A nanobody against a Lentzea pyridoxamine 5'-phosphate oxidase family protein

The target was a pyridoxamine 5'-phosphate oxidase family protein from Lentzea.

Target sequence: MPLTREECLGLLRSVRVGRIIFTQHALPAVRPVPYRVDDGALIVRLPDDVPVYAAHDTVVAFEADDVSQDVACSWTVTVVGHAVEHPDPDQPGRWLLIPVEMVSGRRILEPCTYSE

Starting nanobody, numbered sequentially like the target: EVQLLESGGGLVQPGGSLRLSCAASGRTSDILDMAWFRQAPGKERELVSEIDEDGSTDYADSVKGRFTISRDNSKNTLYLQMNSLKPEDTAVYYCNALGEEGGGLSNYWGQGTLVTVSS

This is the structural model for those sequences.
Amino acid sequence: MPLTREECLGLLRSVRVGRIIFTQHALPAVRPVPYRVDDGALIVRLPDDVPVYAAHDTVVAFEADDVSQDVACSWTVTVVGHAVEHPDPDQPGRWLLIPVEMVSGRRILEPCTYSE
Amino acid sequence: EVQLLESGGGLVQPGGSLRLSCAASGRTSDILDMAWFRQAPGKERELVSEIDEDGSTDYADSVKGRFTISRDNSKNTLYLQMNSLKPEDTAVYYCNALGEEGGGLSNYWGQGTLVTVSS
């Protein structure tokens, strides 16, 4: 059940943690990261042991999901974009900006009947 | 593991105020950032405000100047002061905590507290 871009963006705003997929030492790496959505982009906080240069100026993927107690409302959203360092004067080198250049998502089962 | 329990919701007239609390228990030393989310009927859950472990705050545009997030780390309690309430603020408000456990990141959610703004 494919979702529209706006539905994907709405779902991305509903959770706080996703997974960034990038290339490290010529191999795919996957790390859970906190993030937020800002003006059509993801602002991602990199783990302490991942320097920003590992993903700066590269194409990365990002995935978020929510597996709720009501499986019918579970979803997954994937983003692909050209990532760049997001400058933060208080925490330089810790944030990555991923423009939502490509986004796709789906609900896992039937249309969600919201109960909570 | 961390448990979150919200309180302070209720019925209030437009222009009124409420203060929400969220008590954290369990392995609270693992908590990094805390936040309030809300979900209005028929809408997706949305971030209202967040506060990191250093006390830095951020707010959704729709609540800036009206809502104030704070936390008391000695009591492991998150607060949301909501002033100048509007009918649009009607929602179930959820406490969220971001924690580090077992080499990974975990989200913890409360069960929510209902805020109704109507005459």

All structures, and all judgments of stronger, weaker or unchanged binding, were computed rather than measured.

Let's begin with Asp58Tyr in the binder's CDR2, where the aspartate only grazed target Arg36. The mutation was predicted to help binding, and this variant became the parent sequence. Tyr58 packed against target Arg36, probably because its ring offered the arginine a broad surface.

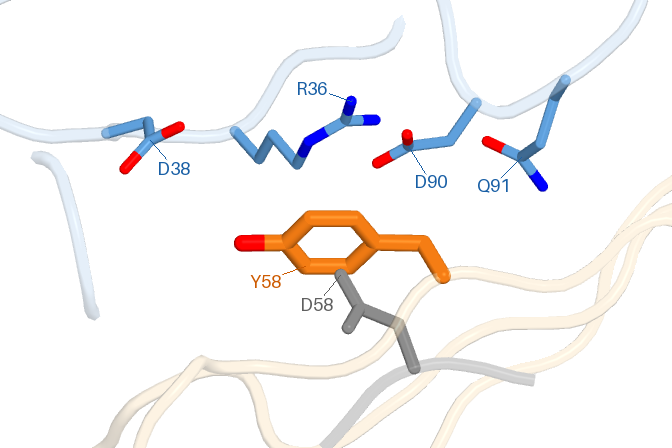
Asp58Tyr with target Arg36, Asp38, Asp90 and Gln91 (old side chain gray, new orange, target blue). The close-ups each come from a single predicted structure, whose polar contacts are dashed; the discussion ignores those that don't recur across predictions.

Asp33Glu + Thr57Met changed a CDR1 aspartate salt-bridged to target Arg45 and a CDR2 threonine brushing target Asp90 and Gln91. The binder was now expected to bind less readily, so the parent stayed. Glu33 bridged both target Arg16 and Arg45, while Met57 found no lasting partner. These contacts did not explain the decline.

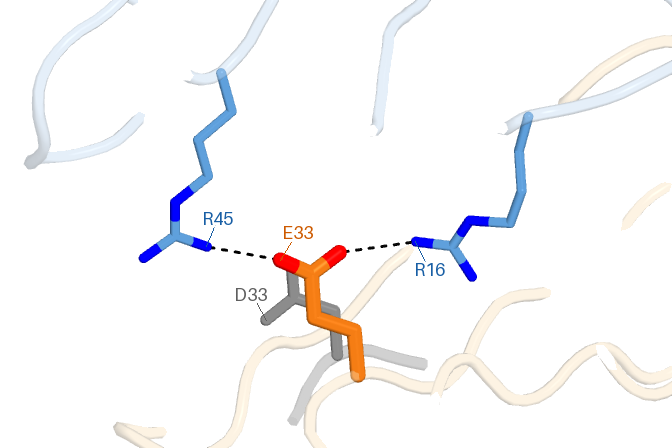
Asp33Glu with target Arg16 and Arg45.

Asp33Phe + Ser56Gly replaced the same aspartate and a CDR2 serine resting on target Pro92. The modelled interface was better than the parent's, and both mutations were kept. Phe33 lay against target Arg45 and Trp95, while Gly56 skimmed target Gln91 and Pro92. Aromatic packing may have outweighed the lost salt bridge, though neither mutation was tested alone.

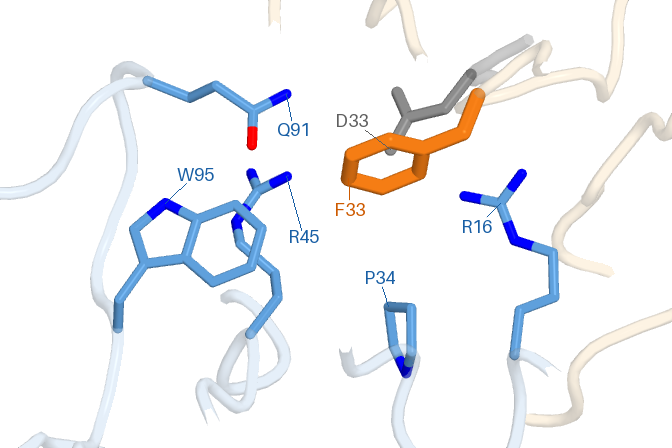
Asp33Phe with target Arg16, Pro34, Arg45, Gln91 and Trp95.

Consider Ala35Gln + Tyr58Ala. Binder Ala35 lightly touched target Arg16, and Tyr58 leaned on target Arg36. The pair was predicted to hurt binding badly and was dropped. No reliable bound arrangement emerged, so crowding near the arginine and loss of the ring remained guesses at the cause.

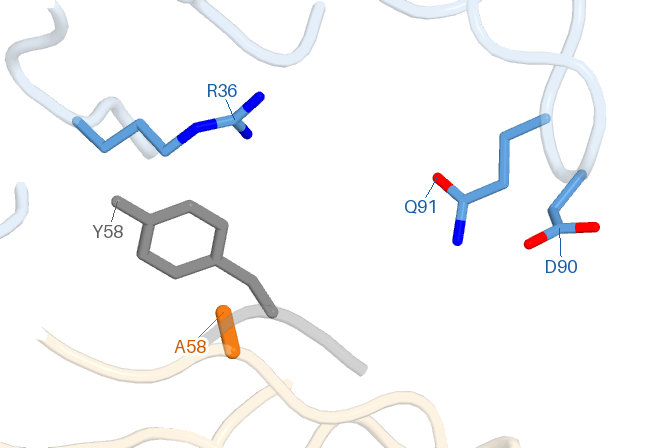
Tyr58Ala with target Arg36, Asp90 and Gln91.

Ala35Val + Thr57Glu revisited the alanine beside target Arg16 and the threonine near target Asp90 and Gln91. The variant was expected to bind far less readily and was set aside. Val35 still just reached target Arg16, Glu57 held no contact, and binder Asn96 lost its hydrogen bond to that arginine. Valine may have disturbed the site, or target Asp90 may have repelled the glutamate.

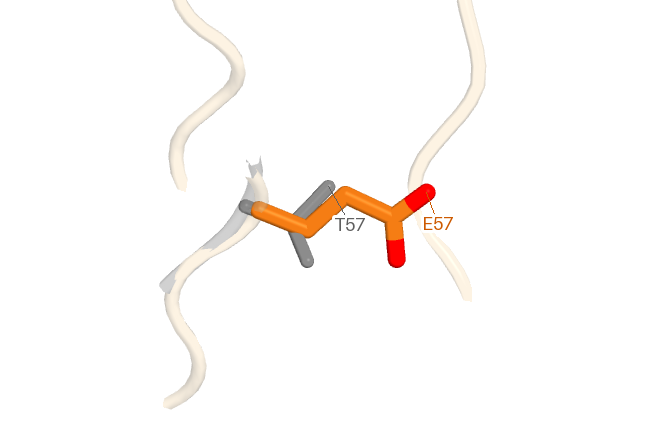
Thr57Glu, with the old binder laid onto the new pose and no target residue near enough to draw.

Thr57Arg + Asn107Phe altered that threonine and a CDR3 asparagine at the edge of target Arg16. The predicted interface was far worse than that of the parent sequence, which was retained. The binder could not be placed confidently, and neither larger side chain could be singled out.

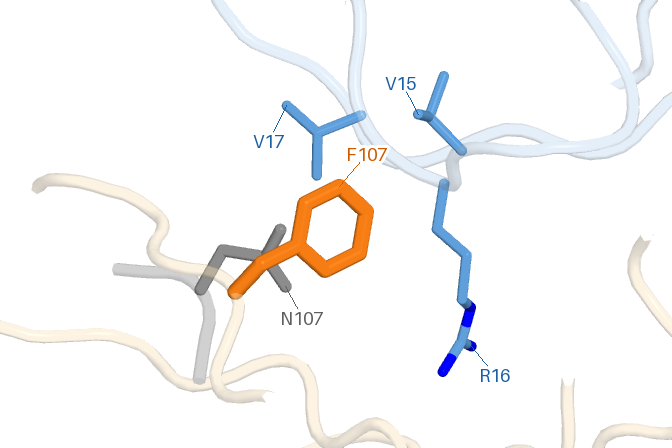
Asn107Phe with target Val15, Arg16 and Val17.

Now take Asn107Arg alone, at the same light contact with target Arg16. It was predicted to harm binding severely and was discarded. Again no dependable pose appeared. A long, positive side chain probably fitted poorly beside the target's arginine.

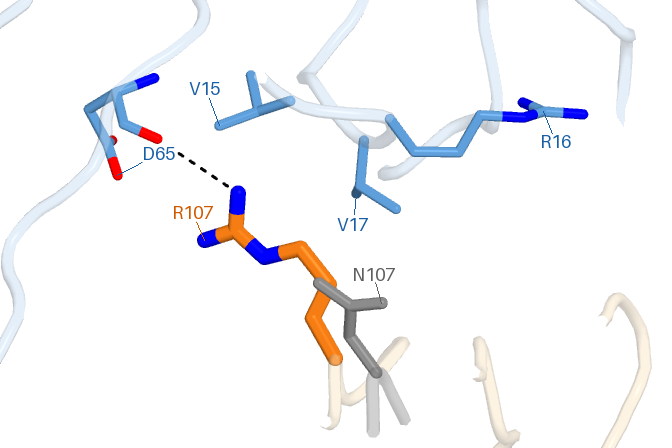
Asn107Arg with target Val15, Arg16, Val17 and Asp65.

Ser106Tyr + Asn107Asp changed that asparagine and its neighbor, which had no stable target contact. The binder was now expected to bind more readily, and both mutations joined the parent. Tyr106 stayed free of the target and Asp107 only grazed target Arg16, but binder Leu105 gained packing on target Pro34. A small acid near the arginine or a subtly reshaped loop could have been responsible.

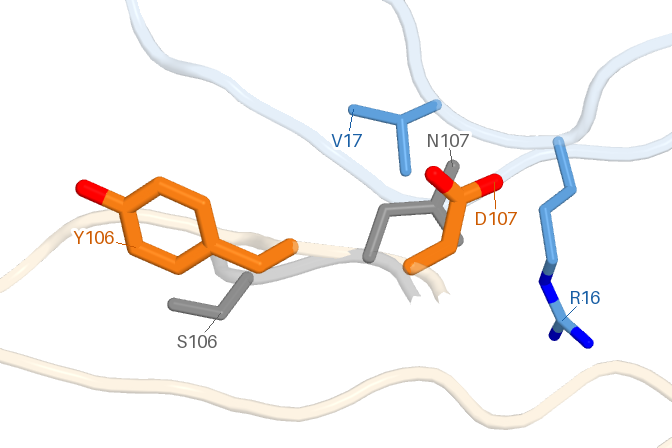
Ser106Tyr + Asn107Asp with target Arg16 and Val17.

Glu50Gly + Gly103Val replaced a CDR2 glutamate that salt-bridged target Arg16 and hydrogen-bonded to target Gln91, and a CDR3 glycine brushing target Pro32. The computed interface was much worse, so the parent stood. Gly50 kept none of the glutamate's contacts, while Val103 touched the proline just as faintly. Losing the glutamate seemed the likelier cause.

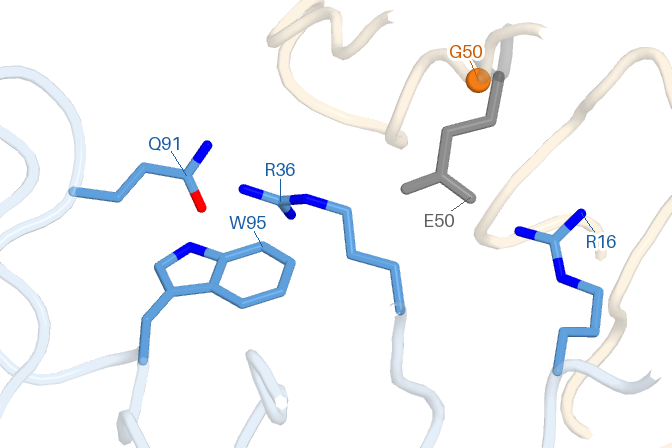
Glu50Gly with target Arg16, Arg36, Gln91 and Trp95.

Let's turn to Leu98Trp in CDR3, where leucine sat against target Arg16, Val17 and Pro34. It was predicted to hurt binding greatly and was not kept. Trp98 retained only the proline contact, and binder Asn96 lost its hydrogen bond to target Arg16, suggesting that the indole was too bulky.

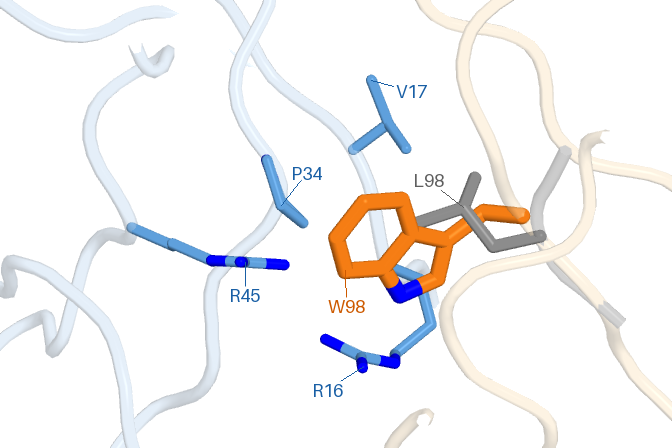
Leu98Trp with target Arg16, Val17, Pro34 and Arg45.

Leu32Ile changed a CDR1 residue with no persistent target contact. The binder was now expected to bind more readily, and the mutation was carried forward. Ile32 made no lasting contact either, and binder Leu98 lost its packing on target Val17. The contacts left this gain unexplained.

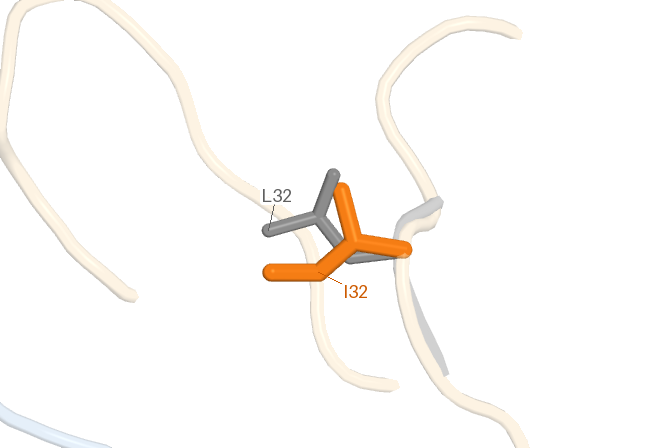
Leu32Ile, with no target residue near enough to draw.

Phe33His + Glu50Gln altered the ring now lying on target Arg16, Arg45 and Trp95, and the glutamate engaging target Arg16, Arg36 and Gln91. The modelled interface fell far below the parent's, and the pair was dropped. His33 packed only on target Trp95, and Gln50 offered just a hydrogen bond to target Arg16. Reduced packing and lost salt bridges may both have mattered.

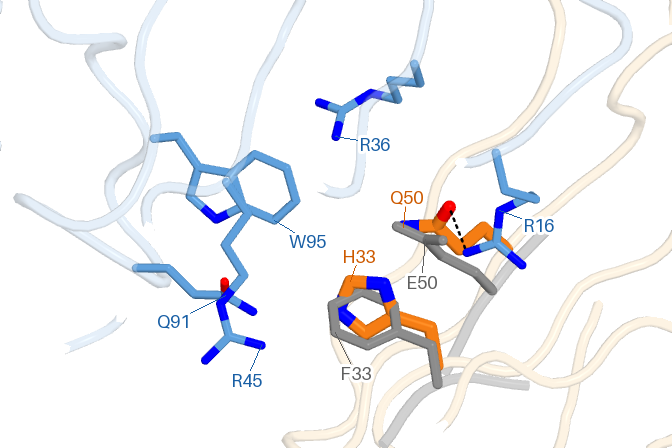
Phe33His + Glu50Gln with target Arg16, Arg36, Arg45, Gln91 and Trp95.

Next consider Thr57Ser + Asn96Leu. The threonine skimmed target Asp90 and Gln91, while the CDR3 asparagine hydrogen-bonded to target Arg16. The pair was predicted to weaken binding sharply and was set aside. Ser57 behaved like threonine, and Leu96 still packed on the arginine but lacked the hydrogen bond. That loss was a plausible cause, although binder Tyr58 and Leu98 also shed contacts.

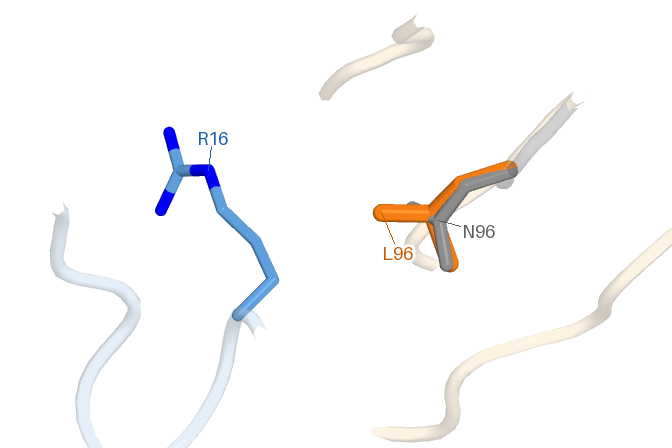
Asn96Leu with target Arg16.

Asp54Arg + Glu101Arg reversed charges in CDR2 and CDR3, at positions without steady target partners. The binder was expected to bind about as before, and the parent stayed. Arg54 grazed target Pro92 and Arg101 remained unengaged, so both were probably too peripheral to matter much.

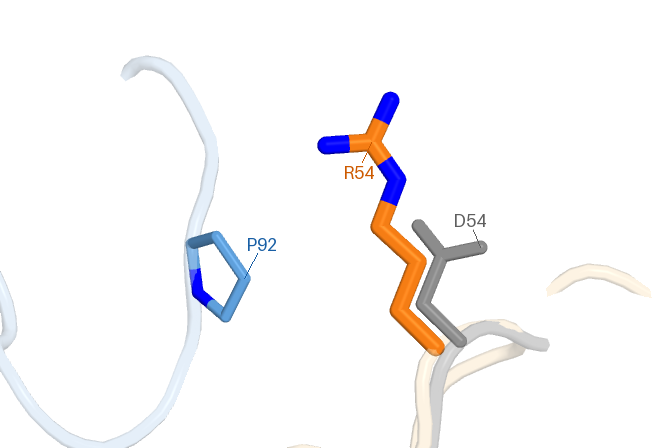
Asp54Arg with target Pro92.

Gly103Glu replaced the glycine that brushed target Pro32. The predicted interface roughly equalled that of the parent sequence, which was retained. Glu103 came near the similarly charged target Asp49, apparently at little cost, perhaps because water screened the repulsion.

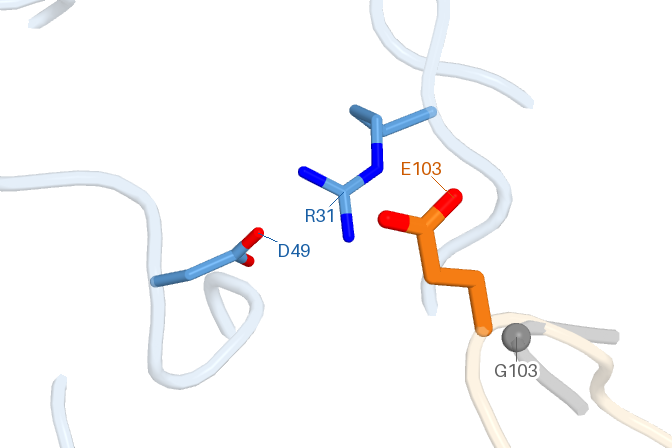
Gly103Glu with target Arg31 and Asp49.

Let's look at Phe33Asp + Leu105Val. The phenylalanine rested on target Arg16, Arg45 and Trp95, and the CDR3 leucine covered target Val17, Pro32, Val33 and Pro34. The pair was predicted to hurt binding badly and was discarded. Asp33 traded the ring's packing for a salt bridge to target Arg16, and Val105 reached only the prolines. Lost nonpolar contact at either site could have explained the drop.

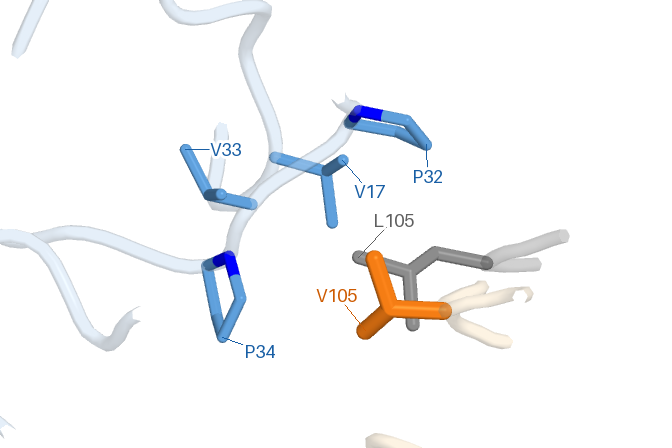
Leu105Val with target Val17, Pro32, Val33 and Pro34.

The best design carried Leu32Ile + Asp33Phe + Ser56Gly + Asp58Tyr + Ser106Tyr + Asn107Asp. It was predicted to bind far better than the starting nanobody, with a confidently modelled interface.

Final sequence: EVQLLESGGGLVQPGGSLRLSCAASGRTSDIIFMAWFRQAPGKERELVSEIDEDGGTYYADSVKGRFTISRDNSKNTLYLQMNSLKPEDTAVYYCNALGEEGGGLYDYWGQGTLVTVSS

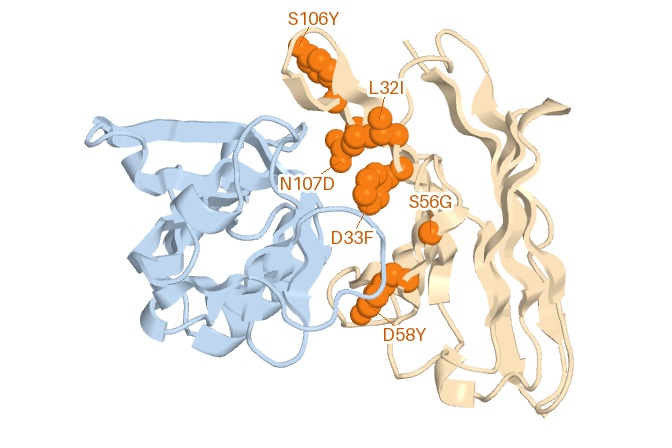
The final complex, with the target pale blue, the binder pale orange and side chains that differ from the start as orange spheres.

The predictions favored a binder that surrounded target Arg16 with complementary chemistry: a negative charge from Glu50, a hydrogen bond from Asn96, and packing from Phe33, Phe37 and Leu98. They favored aromatic rings at binder positions 33, against target Arg45 and Trp95, and 58, against target Arg36, Asp90 and Gln91. Binder Leu105 covered the nonpolar patch around target Val33 and Pro34, while the binder's framework Arg45 hydrogen-bonded to the backbone of target Ser14. Isoleucine was preferred at binder position 32 for reasons the contacts did not reveal.

On the binder, the predictions most clearly disfavored tryptophan at 98 and arginine at 107. Paired mutations suggested, less directly, avoiding a larger residue at 35, an uncharged one at 50, a nonpolar one at 96, a shorter one at 105, or an acid at 33, even one that formed salt bridges.